The target was PurS from Prochlorococcus, a subunit of phosphoribosylformylglycinamidine synthase, an enzyme of purine biosynthesis.

Target sequence: MDQFAVKVFVRLRPSVLDPAGEATKSASIKLGAEGIKSLRIGKMIEVKIEGDGENEVREKIDLLCDRLFANTVIEDYEYSLEKL

Its site consisted of a helical stretch from Pro19 to Leu31, loop residues including Val16, Leu17, Ile41, Val73 and Ile74, and a little strand surface. It was largely nonpolar, with Lys30 supplying a positive charge.

Starting 94-residue minibinder: GGPLSPEEERELEELSLSLGPSLASIREMAKSLSDKAFDDLLEEFLKVIRKPIKRMPAAKEVFRARLKDIDEFKAIIPDKADKLRAGIEAVLNE

A model of the two together, with the target as the first chain:
Amino acid sequence: MDQFAVKVFVRLRPSVLDPAGEATKSASIKLGAEGIKSLRIGKMIEVKIEGDGENEVREKIDLLCDRLFANTVIEDYEYSLEKL
Amino acid sequence: GGPLSPEEERELEELSLSLGPSLASIREMAKSLSDKAFDDLLEEFLKVIRKPIKRMPAAKEVFRARLKDIDEFKAIIPDKADKLRAGIEAVLNE
């Protein structure tokens, strides 16, 4: 079996208000970062996983993203996968 | 109160679902922020939540339901948790 490193990024959909992100943006601007046009907070999940090829691993990661890592009603996800 | 439009109902549901993750982000930042940086962040957060409450007073119930979540992290960062709770309560009583 091959070993893979997966980085999963989960973010609120752009149309969904992110109160912590908005508050962080405003606070950052007050510290002098006036060029910030947008700021949103998400999560990154690092997964090390074994599988028989990339396709099997992608199927498992898709399942985890859809069922556990993200609430797909309000969040989008994307991930990168690298064979080790 | 009165009936909400379908769009307002969607906004409240989305807010209800997103507020948990948002409060969790503030809790994590609070663990490492200086008192000054946290006070500044909290001030901006309270400004952000006033907007949906002013537009849709029903949003008050969404924030009120989350006050218990703040109580849960009091054991870790009690002073900042107290400030966050008191700030939200003040907004709800405006």
């Amino acid at each position: 079996m091959d070993q893979f490193a997966v980085k999963v990024f989960v973010r609120l959909r752009p149309s969904v208000l992110d109160p912590a992100g908005e508050a962080t943006k405003s606070a950052s601007i007050k510290l002098g970062a006036e060029g910030i046009k947008s700021l949103r907070i998400g999560k990154m999940i690092e997964v090390k996983i074994e599988g028989d090829g990339e396709n099997e691993v992608r199927e498992k990661i898709d399942l985890l993203c859809d069922r556990l890592f993200a609430n797909t009603v309000i969040e989008d996800y994307e991930y990168s996968l690298e064979k080790l | 109160g009165g009936p909400l439009s379908p769009e307002e109902e969607r906004e409240l549901e989305e807010l209800s679902l997103s507020l948990g993750p948002s409060l969790a982000s503030i809790r994590e930042m609070a663990k490492s922020l200086s008192d000054k940086a946290f006070d500044d962040l909290l001030e901006e957060f309270l400004k952000v939540i006033r907007k949906p409450i002013k537009r849709m007073p029903a949003a008050k119930e969404v924030f009120r339901a989350r006050l218990k979540d703040i109580d849960e992290f009091k054991a870790i960062i009690p002073d900042k948790a107290d400030k966050l709770r008191a700030g939200i309560e003040a907004v709800l009583n405006e």

The binder met this site with two helices, the first through residues 14 to 26 and the second through residues 41 to 48. Structures and binding effects alike were computed rather than measured. Each round made substitutions in the best binder so far, called the reference.

Round 1 made Pro52Ile in the second helix, where the proline had only grazed target Leu17. Predicted affinity increased over the starting design. Ile52 packed against that leucine, and binder Phe45 and Val48 gained contacts with target Ala20 and Ala23, respectively, although binder Ser22 lost its packing and hydrogen bond. Isoleucine probably offered more nonpolar surface and suited the helix better than proline. This variant became the reference.

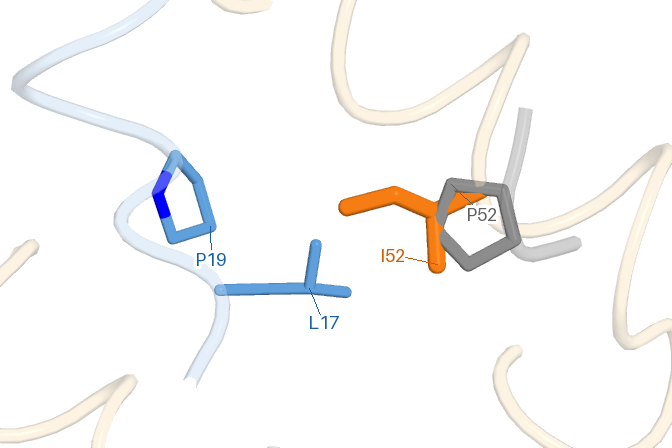
Pro52Ile near target Leu17 and Pro19, with the old side chain gray, the new one orange and target residues blue. Throughout, dashed lines are the polar contacts of just the one model drawn; the discussion ignores those that don't recur across predictions.

Round 2 combined Ser22Val, Ser25Leu, Ile26Phe and Leu41Ala. Ser22 had lightly touched target residues 18 to 20, while the other three had rested on target Ile41, Ala20 and Ala23, respectively. The set hurt predicted binding badly, and no reliable pose emerged. Three larger side chains may have crowded the first helix while alanine left a gap beside the second.

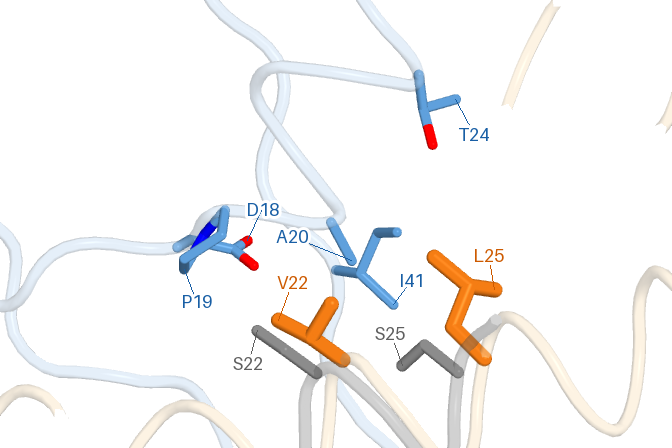
Ser25Leu and Ser22Val, laid onto the earlier design's pose, near target Asp18, Pro19, Ala20 and Ile41.

Round 3 tried Glu14Ala, Ser25Val, Leu41Arg and Glu44Asp. The first three positions had touched target Ile74, Ile41 and Ala23, respectively; Glu44 had lain along the target helix, forming a salt bridge with its Lys30. The combination was computed to be highly unfavorable, and the binder could not be placed with confidence. Charged arginine on a nonpolar patch was one plausible cause among several.

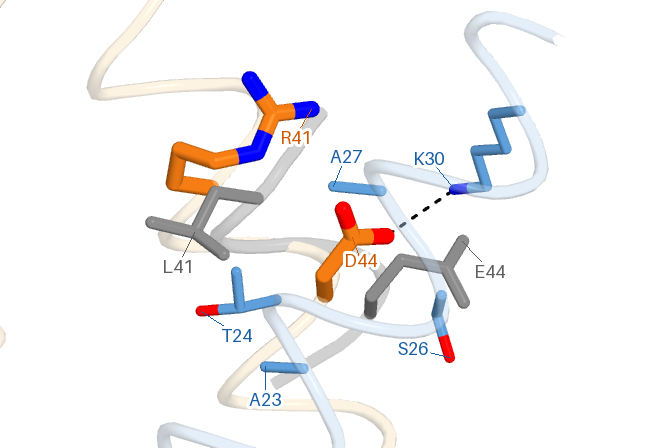
Glu44Asp and Leu41Arg beside target Ala23, Thr24, Ala27 and Lys30.

Round 4 made Glu14Ala, Ser22Gly, Leu33Glu and Lys36Glu. Glu14 had contacted target Ile74, Ser22 had brushed the start of the target helix, and the other two had no stable partner. In silico, affinity declined relative to the reference. Ala14 touched target Val16 instead, and binder Val48 lost target Ala23, though binder Glu43 gained a salt bridge to target Lys30. Glycine may have loosened the first helix, but its effect was not isolated.

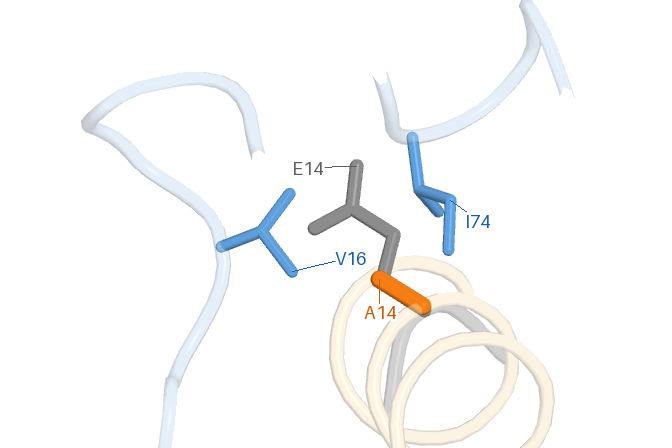
Glu14Ala near target Val16 and Ile74.

Round 5 introduced Ser18Trp, Pro21His, Ser25Met and Phe45Ile. Ser18 had touched target Leu12 and hydrogen-bonded to the backbone of target Leu17. Pro21 had skimmed target Glu75, Ser25 had met target Ile41, and Phe45 had covered target Pro19, Ala20 and Ala23. The modelled association was far weaker than the reference's, with no dependable pose. Bulk in place of small serines, or loss of the aromatic ring, could have been responsible.

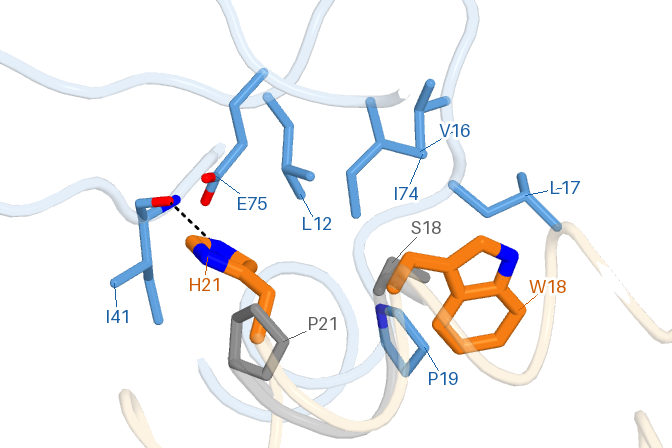
Ser18Trp and Pro21His near target Leu12, Leu17, Ile74 and Glu75.

Round 6 paired Leu41Gly with Phe45Ser, replacing neighbors one helical turn apart that had both packed against target Ala23. The pair appeared severely detrimental to predicted binding, and the pose became uncertain. A target alanine offers little side chain of its own, so the binder presumably needed large nonpolar groups to fill the space around it.

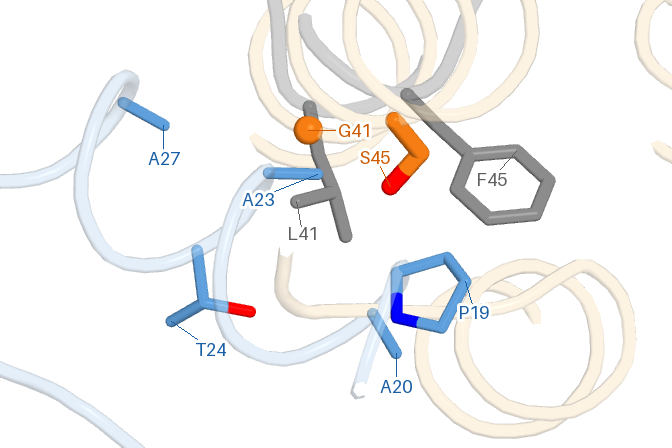
Phe45Ser and Leu41Gly, laid onto the earlier design's pose, near target Pro19, Ala20, Ala23 and Thr24.

Round 7 made Leu17Val and Phe45His. Binder Leu17 had packed against target Val73 and Ile74, and Phe45 against the start of the target helix. Predicted affinity fell sharply, leaving no trustworthy arrangement of the chains. Valine has less reach than leucine and histidine is more polar than phenylalanine, so two hydrophobic patches may have weakened at once.

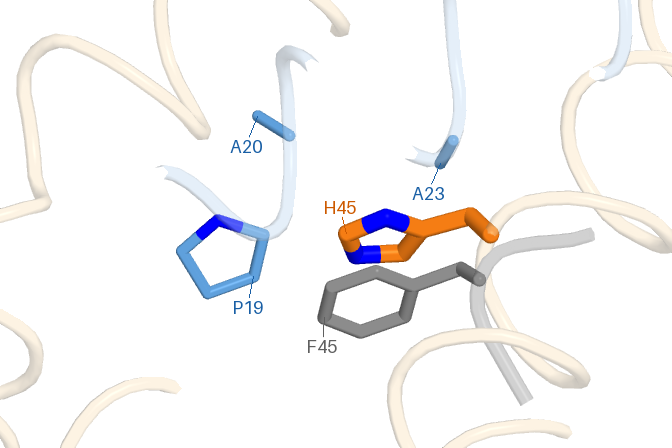
Phe45His beside target Pro19, Ala20 and Ala23.

Round 8 tested Leu41Glu, at the contact with target Ala23, and Glu44Asp, at the salt bridge with target Lys30. These greatly harmed computed binding, and no convincing complex formed in the model. Burying a carboxylate against alanine is usually costly, and the shorter aspartate may have covered less of the target helix.

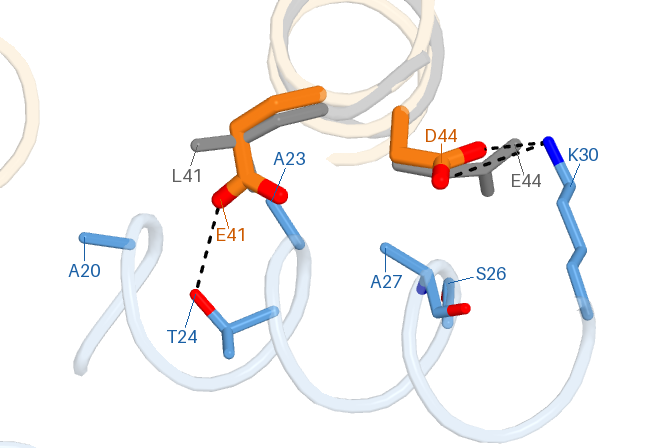
Glu44Asp and Leu41Glu near target Ala23, Thr24, Ala27 and Lys30.

Round 9 combined Ser25Lys and Glu44Tyr, whose original residues had met target Ile41 and the helical face from Ala23 to Lys30, respectively. The pair was predicted to be strongly unfavorable, and the binder's position was unresolved. A long charged chain beside isoleucine, or a bulky ring against the helix, may have fitted poorly.

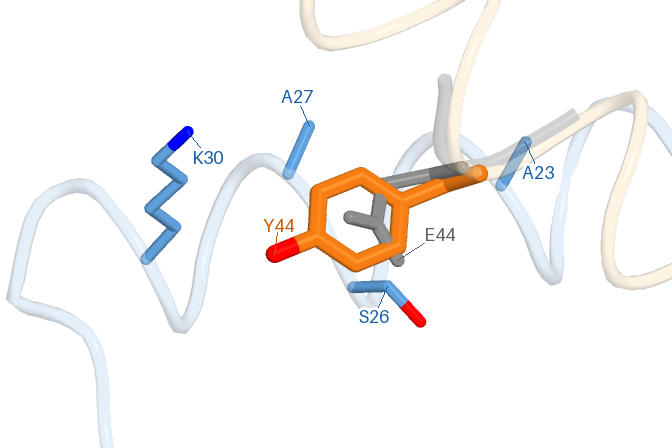
Glu44Tyr beside target Ala23, Ser26, Ala27 and Lys30.

Round 10 made Arg55Lys alone, in the second helix, where arginine had only just reached target Leu17. Computed affinity was on par with the reference. Lys55 held no lasting contact, while binder Ser22 gained hydrogen bonds to target Asp18 and the Ala20 backbone. Keeping the charge at a peripheral position apparently mattered little, and the substitution was not retained.

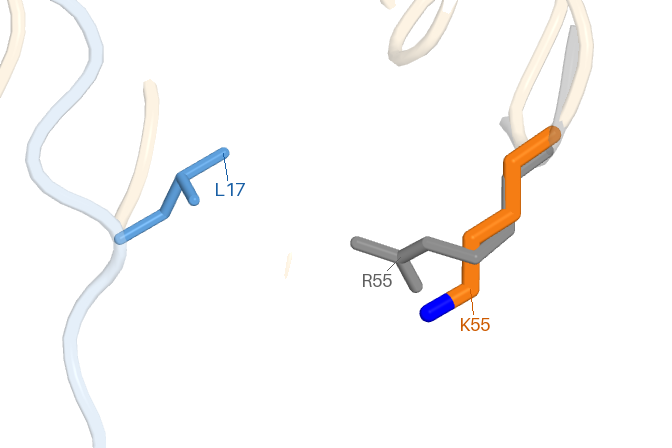
Arg55Lys near target Leu17.

Round 11 tried Leu41Ala and Phe45Leu, again at the two residues flanking target Ala23. The predicted interaction was much weaker than in the reference and lacked a credible pose. Both replacements were nonpolar but smaller, which suggested that this patch required volume and shape as well as hydrophobicity.

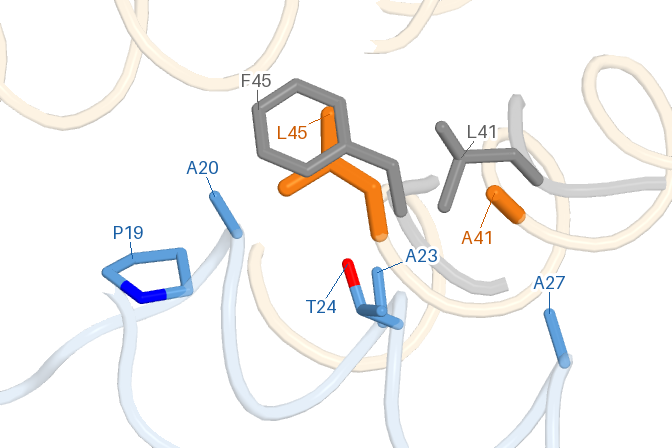
Phe45Leu and Leu41Ala near target Pro19, Ala20, Ala23 and Thr24.

Round 12 made Glu14Asn and Leu19Gly in the first helix. Glu14 had rested on target Ile74, and Leu19 had made slight contact with target Pro19. The pair appeared very damaging to modelled binding. Asn14 touched target Val16, and Gly19 had no steady partner. These small contact changes hardly explained the loss, though both residues favor helices less than those they replaced.

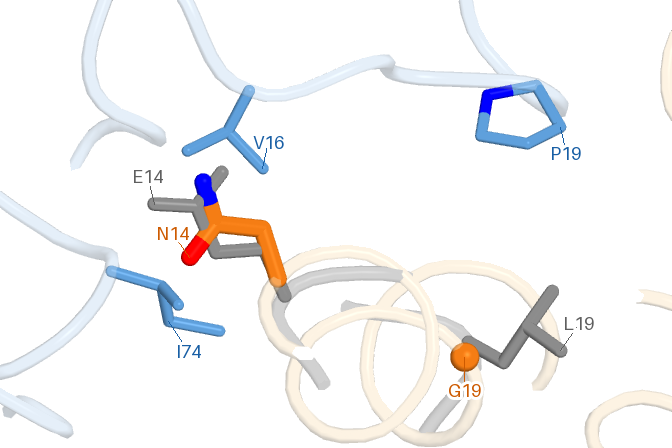
Glu14Asn and Leu19Gly near target Val16, Pro19 and Ile74.

Round 13 paired Glu44Lys with Arg55Lys. Glu44 had packed along the target helix and paired with its Lys30, while Arg55 had grazed target Leu17. Predicted affinity rose, and this variant became the reference. Lys44 still lay against target Ala23, Ser26 and Ala27. Target Lys30 now formed salt bridges with binder Asp40 and Glu43 and was no longer close to the like charge of binder Lys47; binder Ser22 also regained its backbone hydrogen bond. Since Arg55Lys alone had been neutral, Glu44Lys was the likelier contributor, perhaps by shifting the lysine of the target toward other partners.

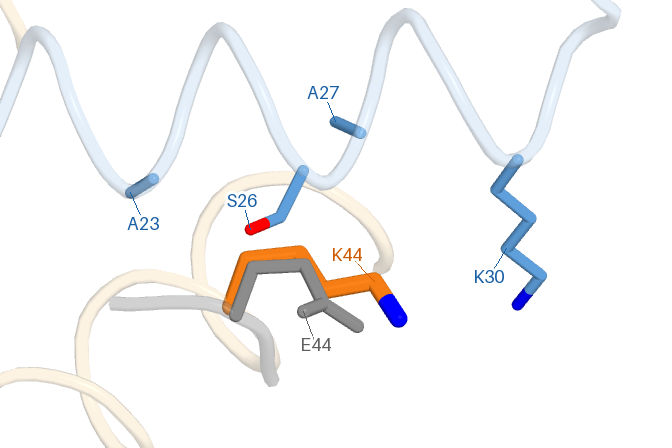
Glu44Lys beside target Ala23, Ser26, Ala27 and Lys30.

Round 14 made Glu14Ile, Met29Arg, Lys31Glu and Lys44Glu. Glu14 had touched target Ile74, Met29 had brushed target Thr24 and Ile41, Lys31 had no regular contact, and Lys44 had lined the target helix. The set hurt predicted binding greatly. Ile14 met target Val16, and Arg29 and Glu31 held no contacts. Glu44 recovered its salt bridge, but target Lys30 lost binder Asp40 and again lay near binder Lys47. Binder Ser18 lost its packing and hydrogen bond too. No single cause could be assigned.

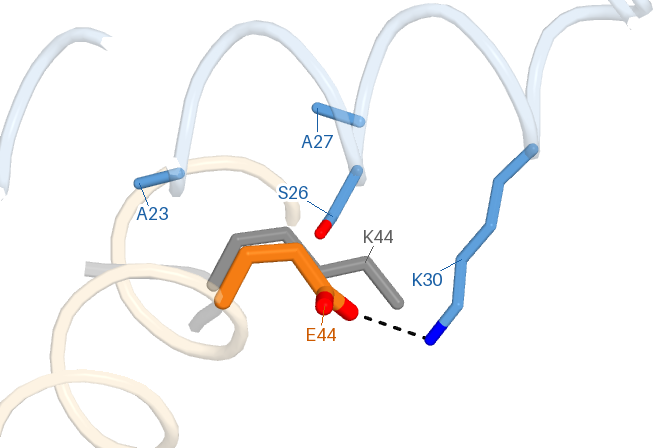
Lys44Glu near target Ala23, Ser26, Ala27 and Lys30.

Round 15 combined Glu14Ile and Lys44Glu with Asp39Asn and Asp40Ile. Positions 14 and 44 began as in the previous round, Asp39 had no stable partner, and Asp40 had formed a salt bridge with target Lys30. The combination was favorable for predicted binding and became the reference. Ile40 packed against target Ala27, Lys30 and Leu31, Glu44 paired with that lysine, and Ile14 met target Val16. Asn39 stayed out of contact.

Binder Ser18 lost its contacts here as well, so that loss alone could not explain round 14. The contrast pointed to harm from the substitutions at 29 and 31, benefit from those at 39 and 40, or both. Ile40 plausibly helped by extending the nonpolar interface along the target helix, but it was never tested alone.

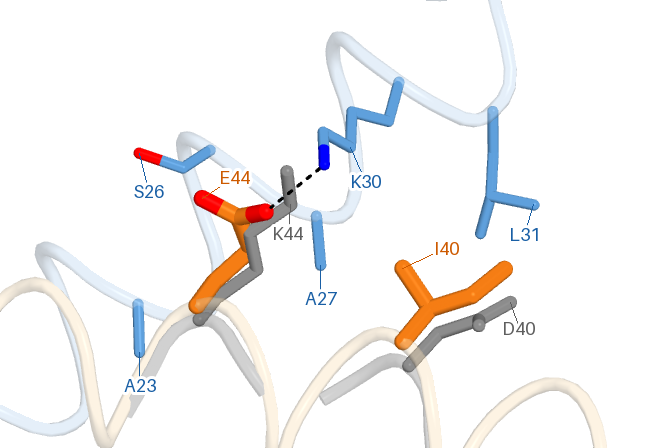
Lys44Glu and Asp40Ile beside target Ala23, Ser26, Ala27, Lys30 and Leu31.

Round 16 tried Ser22Phe, Ile40Leu, Leu41Met and Val48Tyr. Ser22 had touched target Pro19 and hydrogen-bonded to the Ala20 backbone. Ile40 and Leu41 had lined the target helix, and Val48 had fitted against target Pro19, Glu22 and Ala23. In silico, affinity dropped far below the reference, and no pose could be trusted. Two new aromatic rings may have overfilled the space around target Pro19.

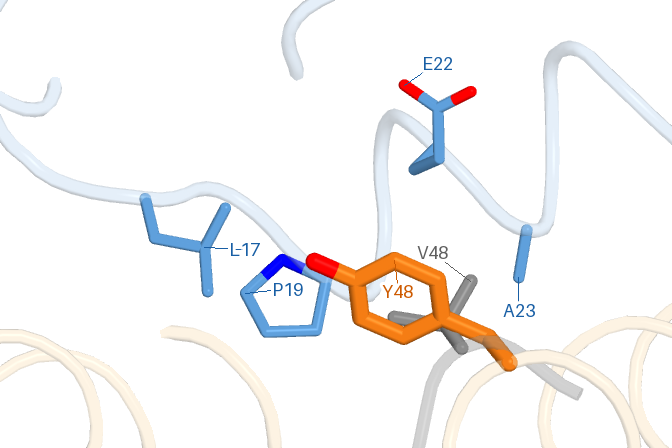
Val48Tyr near target Leu17, Pro19, Glu22 and Ala23.

Round 17 made Met29Leu, where methionine had lightly contacted target Thr24 and Ile41. The modelled interaction was about as strong as the reference's. Leucine kept the same glancing contacts, although binder Ser22 no longer packed against target Pro19. This edge position seemed to accept either nonpolar residue, and the reference stayed unchanged.

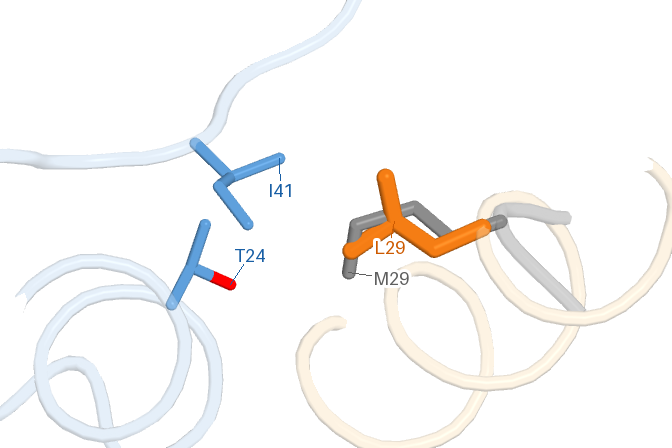
Met29Leu near target Thr24 and Ile41.

The best design overall came from round 15 and carried Glu14Ile, Asp39Asn, Asp40Ile, Pro52Ile and Arg55Lys, with position 44 back at glutamate. Its predicted binding was far better than the starting design's, and its interface was modelled with confidence.

Final sequence: GGPLSPEEERELEILSLSLGPSLASIREMAKSLSDKAFNILLEEFLKVIRKIIKKMPAAKEVFRARLKDIDEFKAIIPDKADKLRAGIEAVLNE

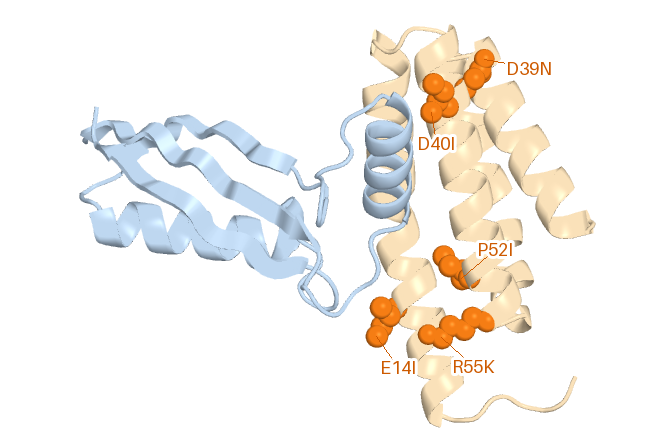
The final complex, with the target pale blue, the binder pale orange and side chains that differ from the start as orange spheres.

Taken together, the predictions favored a continuous nonpolar face on the binder's second helix: large Leu41 and Phe45 around target Ala23, compact Val48 beside target Pro19, Ile52 against target Leu17 and, less certainly, Ile40 reaching target Leu31. Position 44 accepted long glutamate or lysine, and both improved designs with these substitutions gave target Lys30 two acidic partners, drawn from binder positions 40, 43 and 44. On the first helix, the favored design kept Leu17 against target Val73 and Ile74, Ile26 against target Ala20, and small serines at 22 and 25.

The predictions disfavored shrinking or adding polarity to the 41 and 45 pair, adding bulk at 22, 25 or 48, placing aspartate or tyrosine at 44, and putting glycine into the contacting helices. These warnings all came from combined substitutions, so they applied more firmly to the combinations than to any one residue.